# Side-chain replacements in a minibinder against a Ras family protein

Target, a Ras family protein from Digenea (possibly a single domain): MVRLVKICLIGDRKTGKSQLMLNFGKQVFGTYPRFENIEEDLDIYGQCVRVRVYDAPCQDEARRLRMALYPNCDAVVLCASLDNPVSLENLSKKWLEELRAARMTRQPLLLALTKSDLRVDSSADLIKPDAISQNARKLQVTDLYECSAKTGENVKQTFRRAAELVVRNDGEKNGKCCAIS

Starting minibinder, 72 residues: MRRRRRSRRLRELLEEFIRRNDRLDPNNVEDIIQFLIFLMFLTDDPEDYEYYRRQKRKWIRILERLQRRQRQ

Predicted complex (target, then binder):
């Protein structure tokens, strides 16, 4: 029996969230997005888990679709890019508010800061650590990953962690005591 | 909510989205395809899943035709 975990990627256009999903699905960086669902099977706590990832349309016209999607998601990954402070600010100003309007209050919420490969360039103008910390606190995320679809850094770890939190919640609902050993 | 009512509501959302993006250009067609992928994700009904999948294939062919014309 395979446990299906559905993860939704949410965030502004041009944050690289589609490329993050494609890297998790082992697609070559820089290719055009494929029109297929991305699924990977992971072993989580000895259980076979099928992780399905969806990149939510970011257009304002798609708000009704996103609102219908959210109840079907087991976890949410909020995406911003390290070179775009507005994309990080919009996570709290726009995307978190939309999730709360959809009553998405109990699902695991993770932050993915994309384009981490830019840190090797000392001249890159990246979001400062203080701003990252402040926004992560405001978002109340359980986990934060700096990741890169170009290098693969922390891509699998981000989605694996989201799935781990979902499976842990299943154990808590079943009365599992101290399951987090 | 009963499956027939949810199915009808989702199809109405697709039709409304298409009407708002009624110009046939690659960006609008890509948006329609993405919308269909999410409808496939939302539905529990195998008949609706297959309906959305067929519509997705139709729109992918339309996109391919538009892209060929732009290369000319």
């Amino acid at each position: 029996m395979v446990r299906l975990v559905k993860i939704c990627l949410i965030g502004d256009r041009k944050t690289g969230k589609s490329q993050l999903m494609l890297n998790f699905g082992k697609q070559v960086f820089g290719t055009y997005p494929r029109f297929e669902n991305i699924e990977e099977d992971l072993d989580i706590y000895g259980q076979c888990v099928r992780v399905r990832v969806y990149d939510a349309p970011c257009q304002d016209e798609a708000r009704r679709l996103r609102m219908a999607l959210y109840p079907n998601c087991d976890a949410v990954v909020l995406c911003a890019s390290l070179d775009n402070p507005v994309s990080l600010e919009n996570l709290s100003k726009k995307w978190l508010e939309e999730l709360r309007a959809a009553r998405m209050t109990r699902q695991p919420l993770l932050l993915a800061l994309t384009k981490s490969d830019l840190r090797v360039d000392s001249s890159a103008d990246l979001i400062k650590p203080d701003a990252i910390s402040q926004n992560a606190r405001k978002l109340q995320v359980t986990d934060l990953y700096e990741c890169s679809a170009k290098t693969g850094e922390n891509v699998k770890q981000t989605f694996r962690r989201a799935a781990e939190l979902v499976v842990r919640n299943d154990g808590e609902k079943n009365g599992k005591c101290c399951a987090i050993s | 909510m009963r499956r027939r009512r949810r199915s009808r509501r989702l199809r109405e959302l697709l039709e409304e989205f298409i009407r708002r993006n009624d110009r046939l250009d690659p960006n609008n067609v890509e948006d329609i395809i993405q919308f269909l992928i999410f409808l496939m994700f939302l539905t529990d009904d195998p008949e609706d899943y297959e309906y959305y999948r067929r519509q997705k294939r139709k729109w992918i062919r339309i996109l391919e035709r538009l892209q060929r014309r732009q290369r000319q």

The target site spans a helix (Leu65, Ala68, Leu69, Asn72), neighboring strands (Lys6, Glu39, Arg52, Tyr54) and a loop (Arg34 to Asn37). The binder's second helix supplies most of the starting contacts, placing Phe38, Phe41 and Leu42 around target Tyr54 and Leu69, while its third helix meets the loop.

Each effect comes from a computer model's assessment of a predicted interface, so neither structures nor outcomes are measured. Every mutant is made from and compared with the baseline, the best design up to that point.

## Arg6Lys

Arg6Lys, in the first helix, leaves predicted binding essentially unchanged and is not kept. Arginine only grazes target Asn72, and lysine retains the charge without finding a consistent partner.

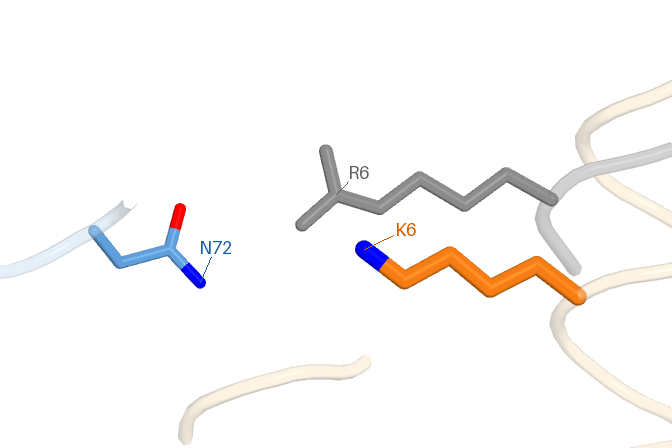
Arg6Lys beside target Asn72, with the old side chain in gray, the new one in orange and the target in blue. Dashes in these pictures mark polar contacts in a single prediction; only those that persist from model to model count as bonds in the text.

## Ile33Met and Phe41Trp

Together, Ile33Met and Phe41Trp in the second helix are computed to be neutral, so the baseline stands. Originally, Ile33 rests against target Phe35, and Phe41 against target Arg52, Tyr54 and Leu69. Neither new side chain can be placed reliably, so contacts cannot explain the result.

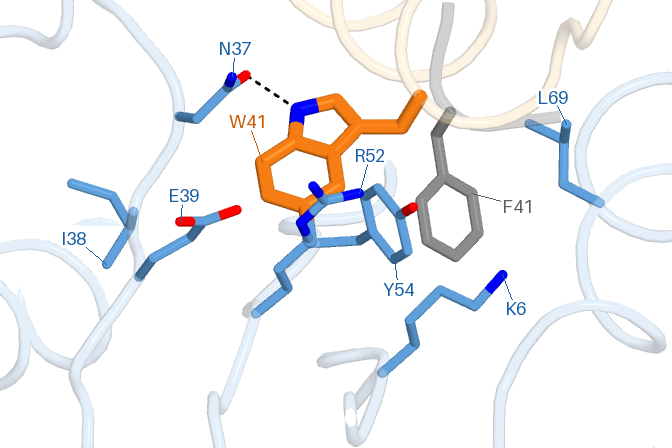
Phe41Trp among target residues including Arg52, Tyr54 and Leu69.

## Leu42Phe

Leu42Phe, at the end of the second helix, is expected to bind about as well as the baseline and is set aside. The ring keeps leucine's contacts with target Leu69 and Asn72 and exchanges Ala68 for Tyr54 and Cys73. Binder Glu30 gains a salt bridge to target Arg34, while binder Gln34 loses its hydrogen bond to the target Asp55 backbone. These changes may offset one another.

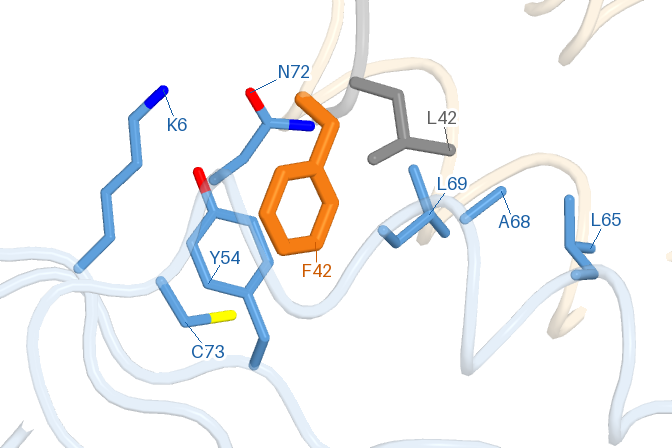
Leu42Phe with target residues including Tyr54, Ala68, Leu69, Asn72 and Cys73.

## Arg6Ile and Phe41Val

Combining Arg6Ile with Phe41Val has little predicted effect, and neither is retained. Ile6 gives up the marginal contact with target Asn72. Val41 no longer reaches target Leu69 but still meets Arg52 and Tyr54, suggesting that a smaller hydrophobic group can serve in this background.

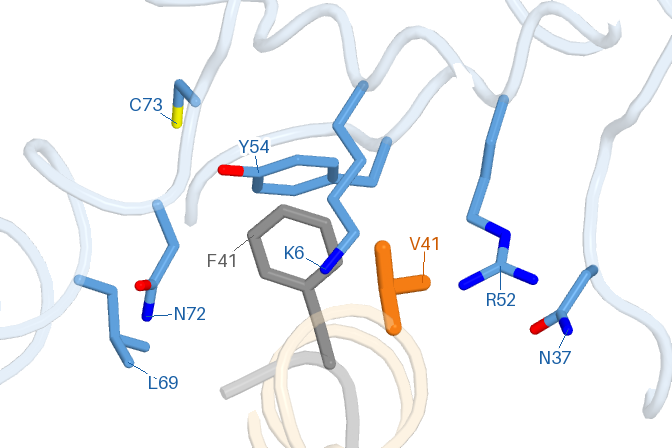
Phe41Val with target residues including Arg52, Tyr54 and Leu69.

## Ile60Met and Leu63Glu

The third-helix replacements Ile60Met and Leu63Glu give a comparable predicted binder, leaving the baseline in place. Position 60 shifts its faint contact from target Phe35 to Arg34, and position 63 trades packing against Phe35 for a salt bridge with Arg34. Binder Lys56 also pairs with target Glu36, while binder Gln34 leaves target Pro57. The new charge pairs may merely compensate for lost packing.

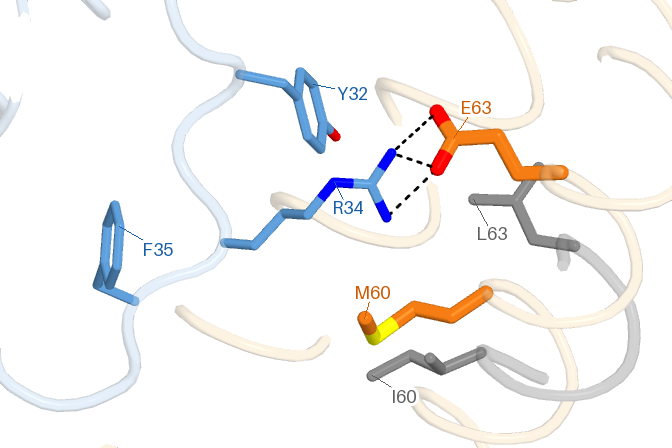
Leu63Glu and Ile60Met beside target Tyr32, Arg34 and Phe35.

## Leu42Val

Leu42Val is predicted to stabilize the complex and becomes the baseline. Leucine lies against target Ala68, Leu69 and Asn72, whereas valine keeps only Asn72 and adds a backbone hydrogen bond to target Lys6. The shorter side chain may let the helix end approach the target strand, which would also fit the lack of benefit from phenylalanine. The gain comes although binder Asp31 loses its hydrogen bond to target Gln59, and binder Gln34 its contacts with target Asp55 and Pro57.

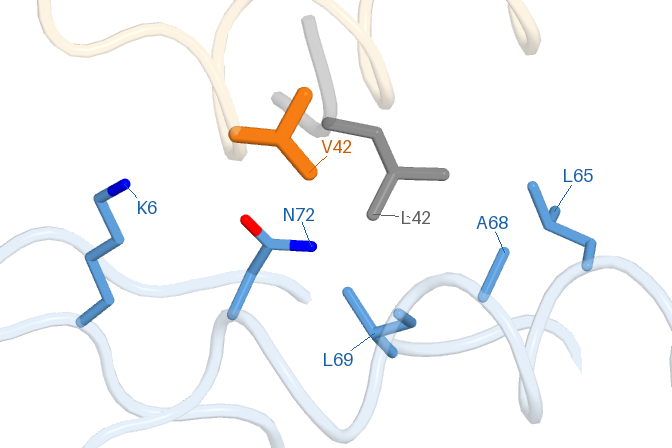
Leu42Val with target Lys6, Leu65, Ala68, Leu69 and Asn72.

## Lys56Gly

Lys56Gly, in the third helix, is a poorer predicted binder and is dropped. Lysine hydrogen-bonds to target Asn37 and the Phe35 backbone, while glycine only brushes Phe35. Binder Leu63 also loses target Phe35. New contacts from binder Met40 and Arg53 to that ring, and from Arg53 to target Glu36, do not make up the difference. The missing hydrogen bonds are a likely cause, and glycine may also loosen the helix.

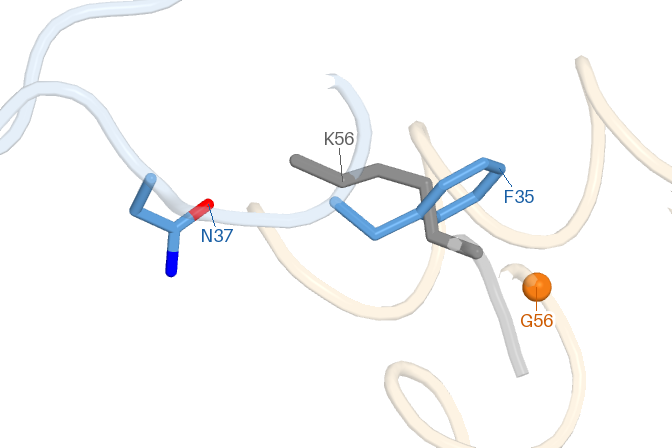
Lys56Gly beside target Phe35 and Asn37.

## Ile18Leu and Phe38Tyr

The predicted effect of Ile18Leu with Phe38Tyr is strongly positive, and both join Val42 in the baseline. Position 18, in the first helix, has no persistent target contact before or after. Tyr38 covers target Tyr54, Leu65 and Leu69 as phenylalanine does, and binder Ile37 gains a backbone hydrogen bond to target Asn37. A subtle reseating of the helix is possible, but the contacts do not fully explain so large a gain, and neither replacement can be credited alone.

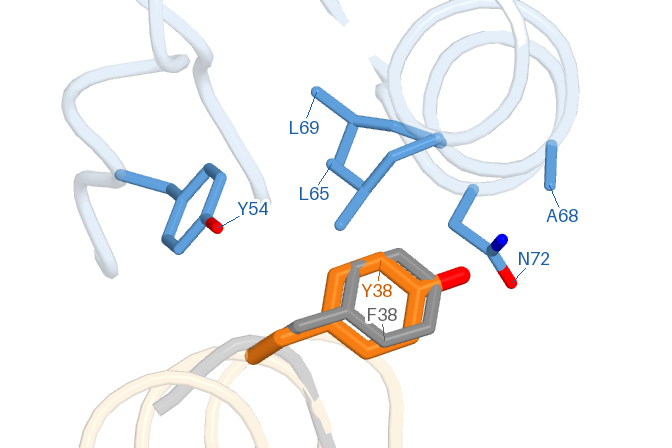
Phe38Tyr with target Tyr54, Leu65, Ala68, Leu69 and Asn72.

## Ile33Tyr

Ile33Tyr is computed to be unfavorable and is not carried forward. Tyrosine preserves the packing against target Phe35 and adds both packing and a hydrogen bond with target Arg34, whose backbone also bonds to binder Gln34. These extra contacts do not account for the decline, though the bulky ring may fit the loop less comfortably.

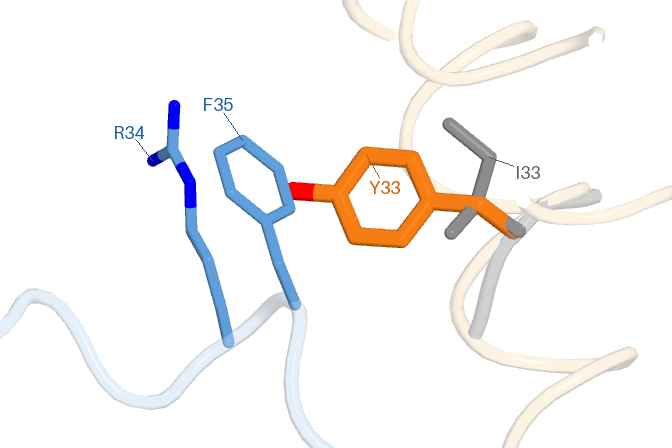
Ile33Tyr beside target Arg34 and Phe35.

## Thr43Tyr and Tyr49Asp

The mutant carrying Thr43Tyr and Tyr49Asp is expected to be a much weaker binder and is discarded. In the baseline, loop residue Thr43 makes a backbone hydrogen bond to target Arg52, and third-helix Tyr49 lies against target Glu39 and Arg52. Neither new residue holds a target contact, and the binder adopts a different pose. Aspartate removes a broad ring and may be repelled by target Glu39, while tyrosine may crowd the binder's loop, but their effects cannot be separated.

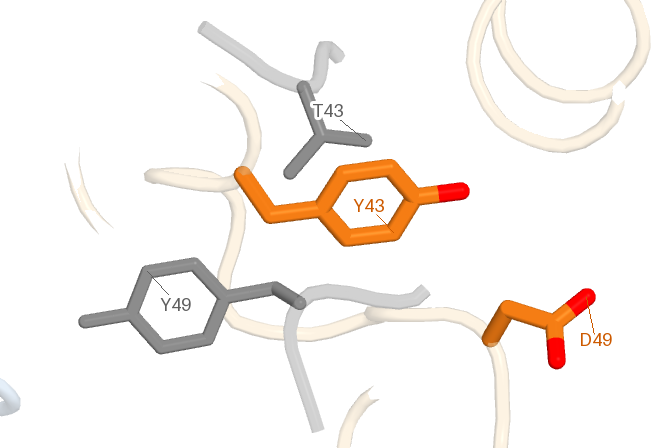
Tyr49Asp and Thr43Tyr, with the old binder overlaid on the new pose and no target residue near enough to draw.

## Ile37Val

Ile37Val, in the second helix, makes no appreciable difference to predicted binding and is not adopted. Valine preserves packing with target Phe35, Asn37 and Tyr54 and the backbone hydrogen bond to Asn37, so isoleucine's extra carbon seems dispensable. Binder Glu30 and Gln34 gain contacts with the target loop to no evident benefit.

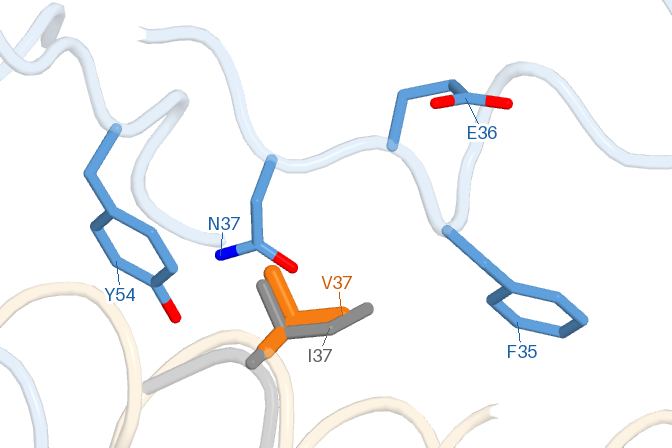
Ile37Val with target Phe35, Glu36, Asn37 and Tyr54.

## Glu12Arg and Gln34Asp

Glu12Arg with Gln34Asp is computed to be roughly neutral, and the baseline stays. First-helix position 12 has no regular target partner in either form. Binder position 34 exchanges a glancing contact with target Phe35 for a salt bridge to target Arg34. Binder Glu30 also meets target Phe35, and binder Ile60 and Leu63 meet target Tyr32. The cost of shedding water may cancel the salt bridge's value.

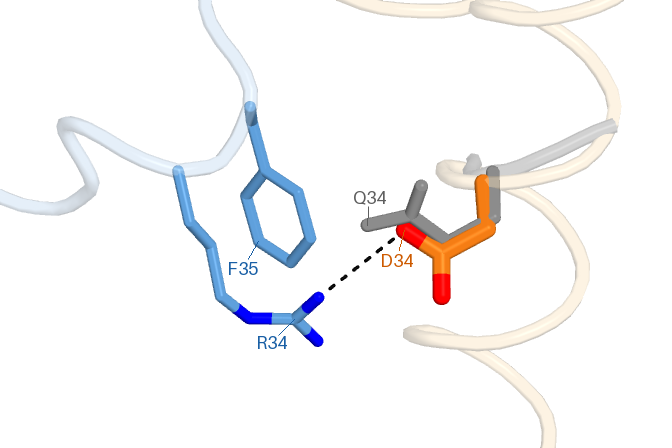
Gln34Asp beside target Arg34 and Phe35.

## Arg53Lys

Predicted binding holds level with Arg53Lys, which is not kept. This third-helix position remains positively charged, and neither side chain engages the target consistently.

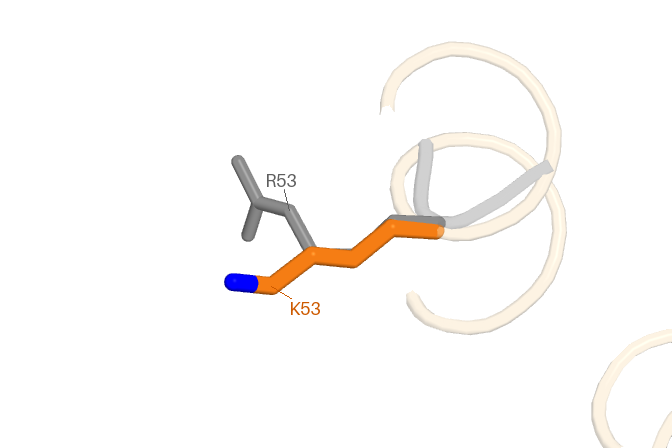
Arg53Lys, with no target residue close enough to show.

## Tyr38Leu and Met40Ser

Tyr38Leu and Met40Ser, both in the second helix, yield a similar predicted binder and do not displace the baseline. Leu38 retains target Tyr54 and Leu65 but loses Leu69. Ser40 replaces packing against target Asn37 with a hydrogen bond and keeps the backbone bond to target Arg52. Binder Ile37 loses Asn37, which binder Arg53 now contacts, and binder Glu30 and Gln34 reach target Phe35. Tyrosine at position 38 thus appears nonessential, at least alongside Ser40.

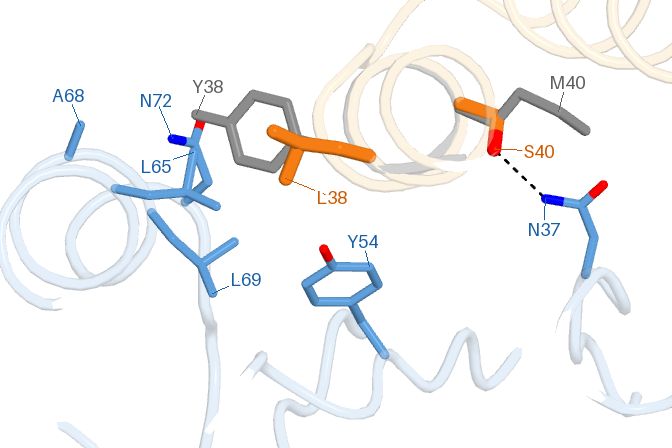
Tyr38Leu and Met40Ser with target residues including Asn37, Tyr54, Leu65 and Leu69.

## Glu12Arg

On its own, Glu12Arg has a negligible predicted effect and is not retained. Neither residue maintains contact with the target, which probably explains why the charge reversal is tolerated.

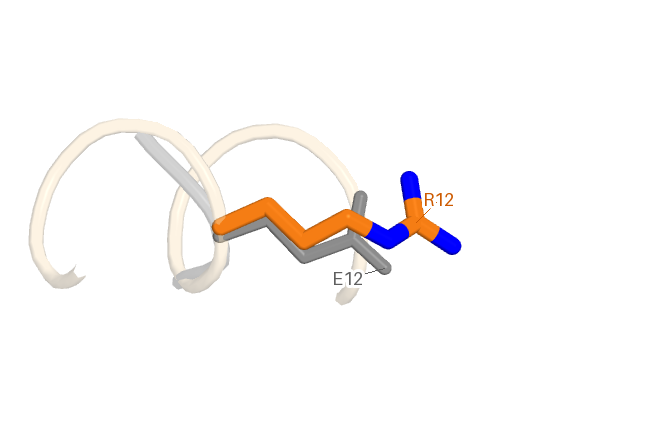
Glu12Arg, with no target residue within drawing range.

## The resulting design and the target's preferences

The best design carries Ile18Leu, Phe38Tyr and Leu42Val. It is a far better predicted binder than the starting design, and its interface is modelled with confidence.

Final sequence: MRRRRRSRRLRELLEEFLRRNDRLDPNNVEDIIQFLIYLMFVTDDPEDYEYYRRQKRKWIRILERLQRRQRQ

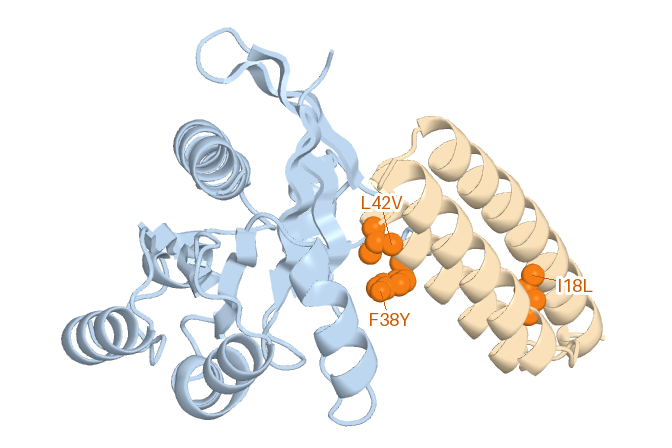
The final complex, with the target in pale blue, the binder in pale orange and the replaced side chains as orange spheres.

The predictions favor a hydrophobic face at binder positions 37, 38 and 41, covering target Tyr54 and the adjoining Leu65 and Leu69. Smaller nonpolar residues are tolerated there in the combinations tried, although the largest gain comes with Tyr38 and Leu18 together. At position 42, compact valine is preferred to leucine or phenylalanine. Around it, binder residues 40 to 43 form backbone hydrogen bonds with target Arg52 and Lys6, and binder Asp44 pairs with Lys6. At the target loop, nonpolar binder Ile33, Ile60 and Leu63 gather around Phe35, while binder Lys56 supplies hydrogen bonds.

The predictions disfavor glycine at binder position 56, tyrosine at 33 and especially the combination of Tyr43 and Asp49. Mutants that add salt bridges to target Arg34, or change only the peripheral binder positions 6, 12 or 53, offer no computed advantage.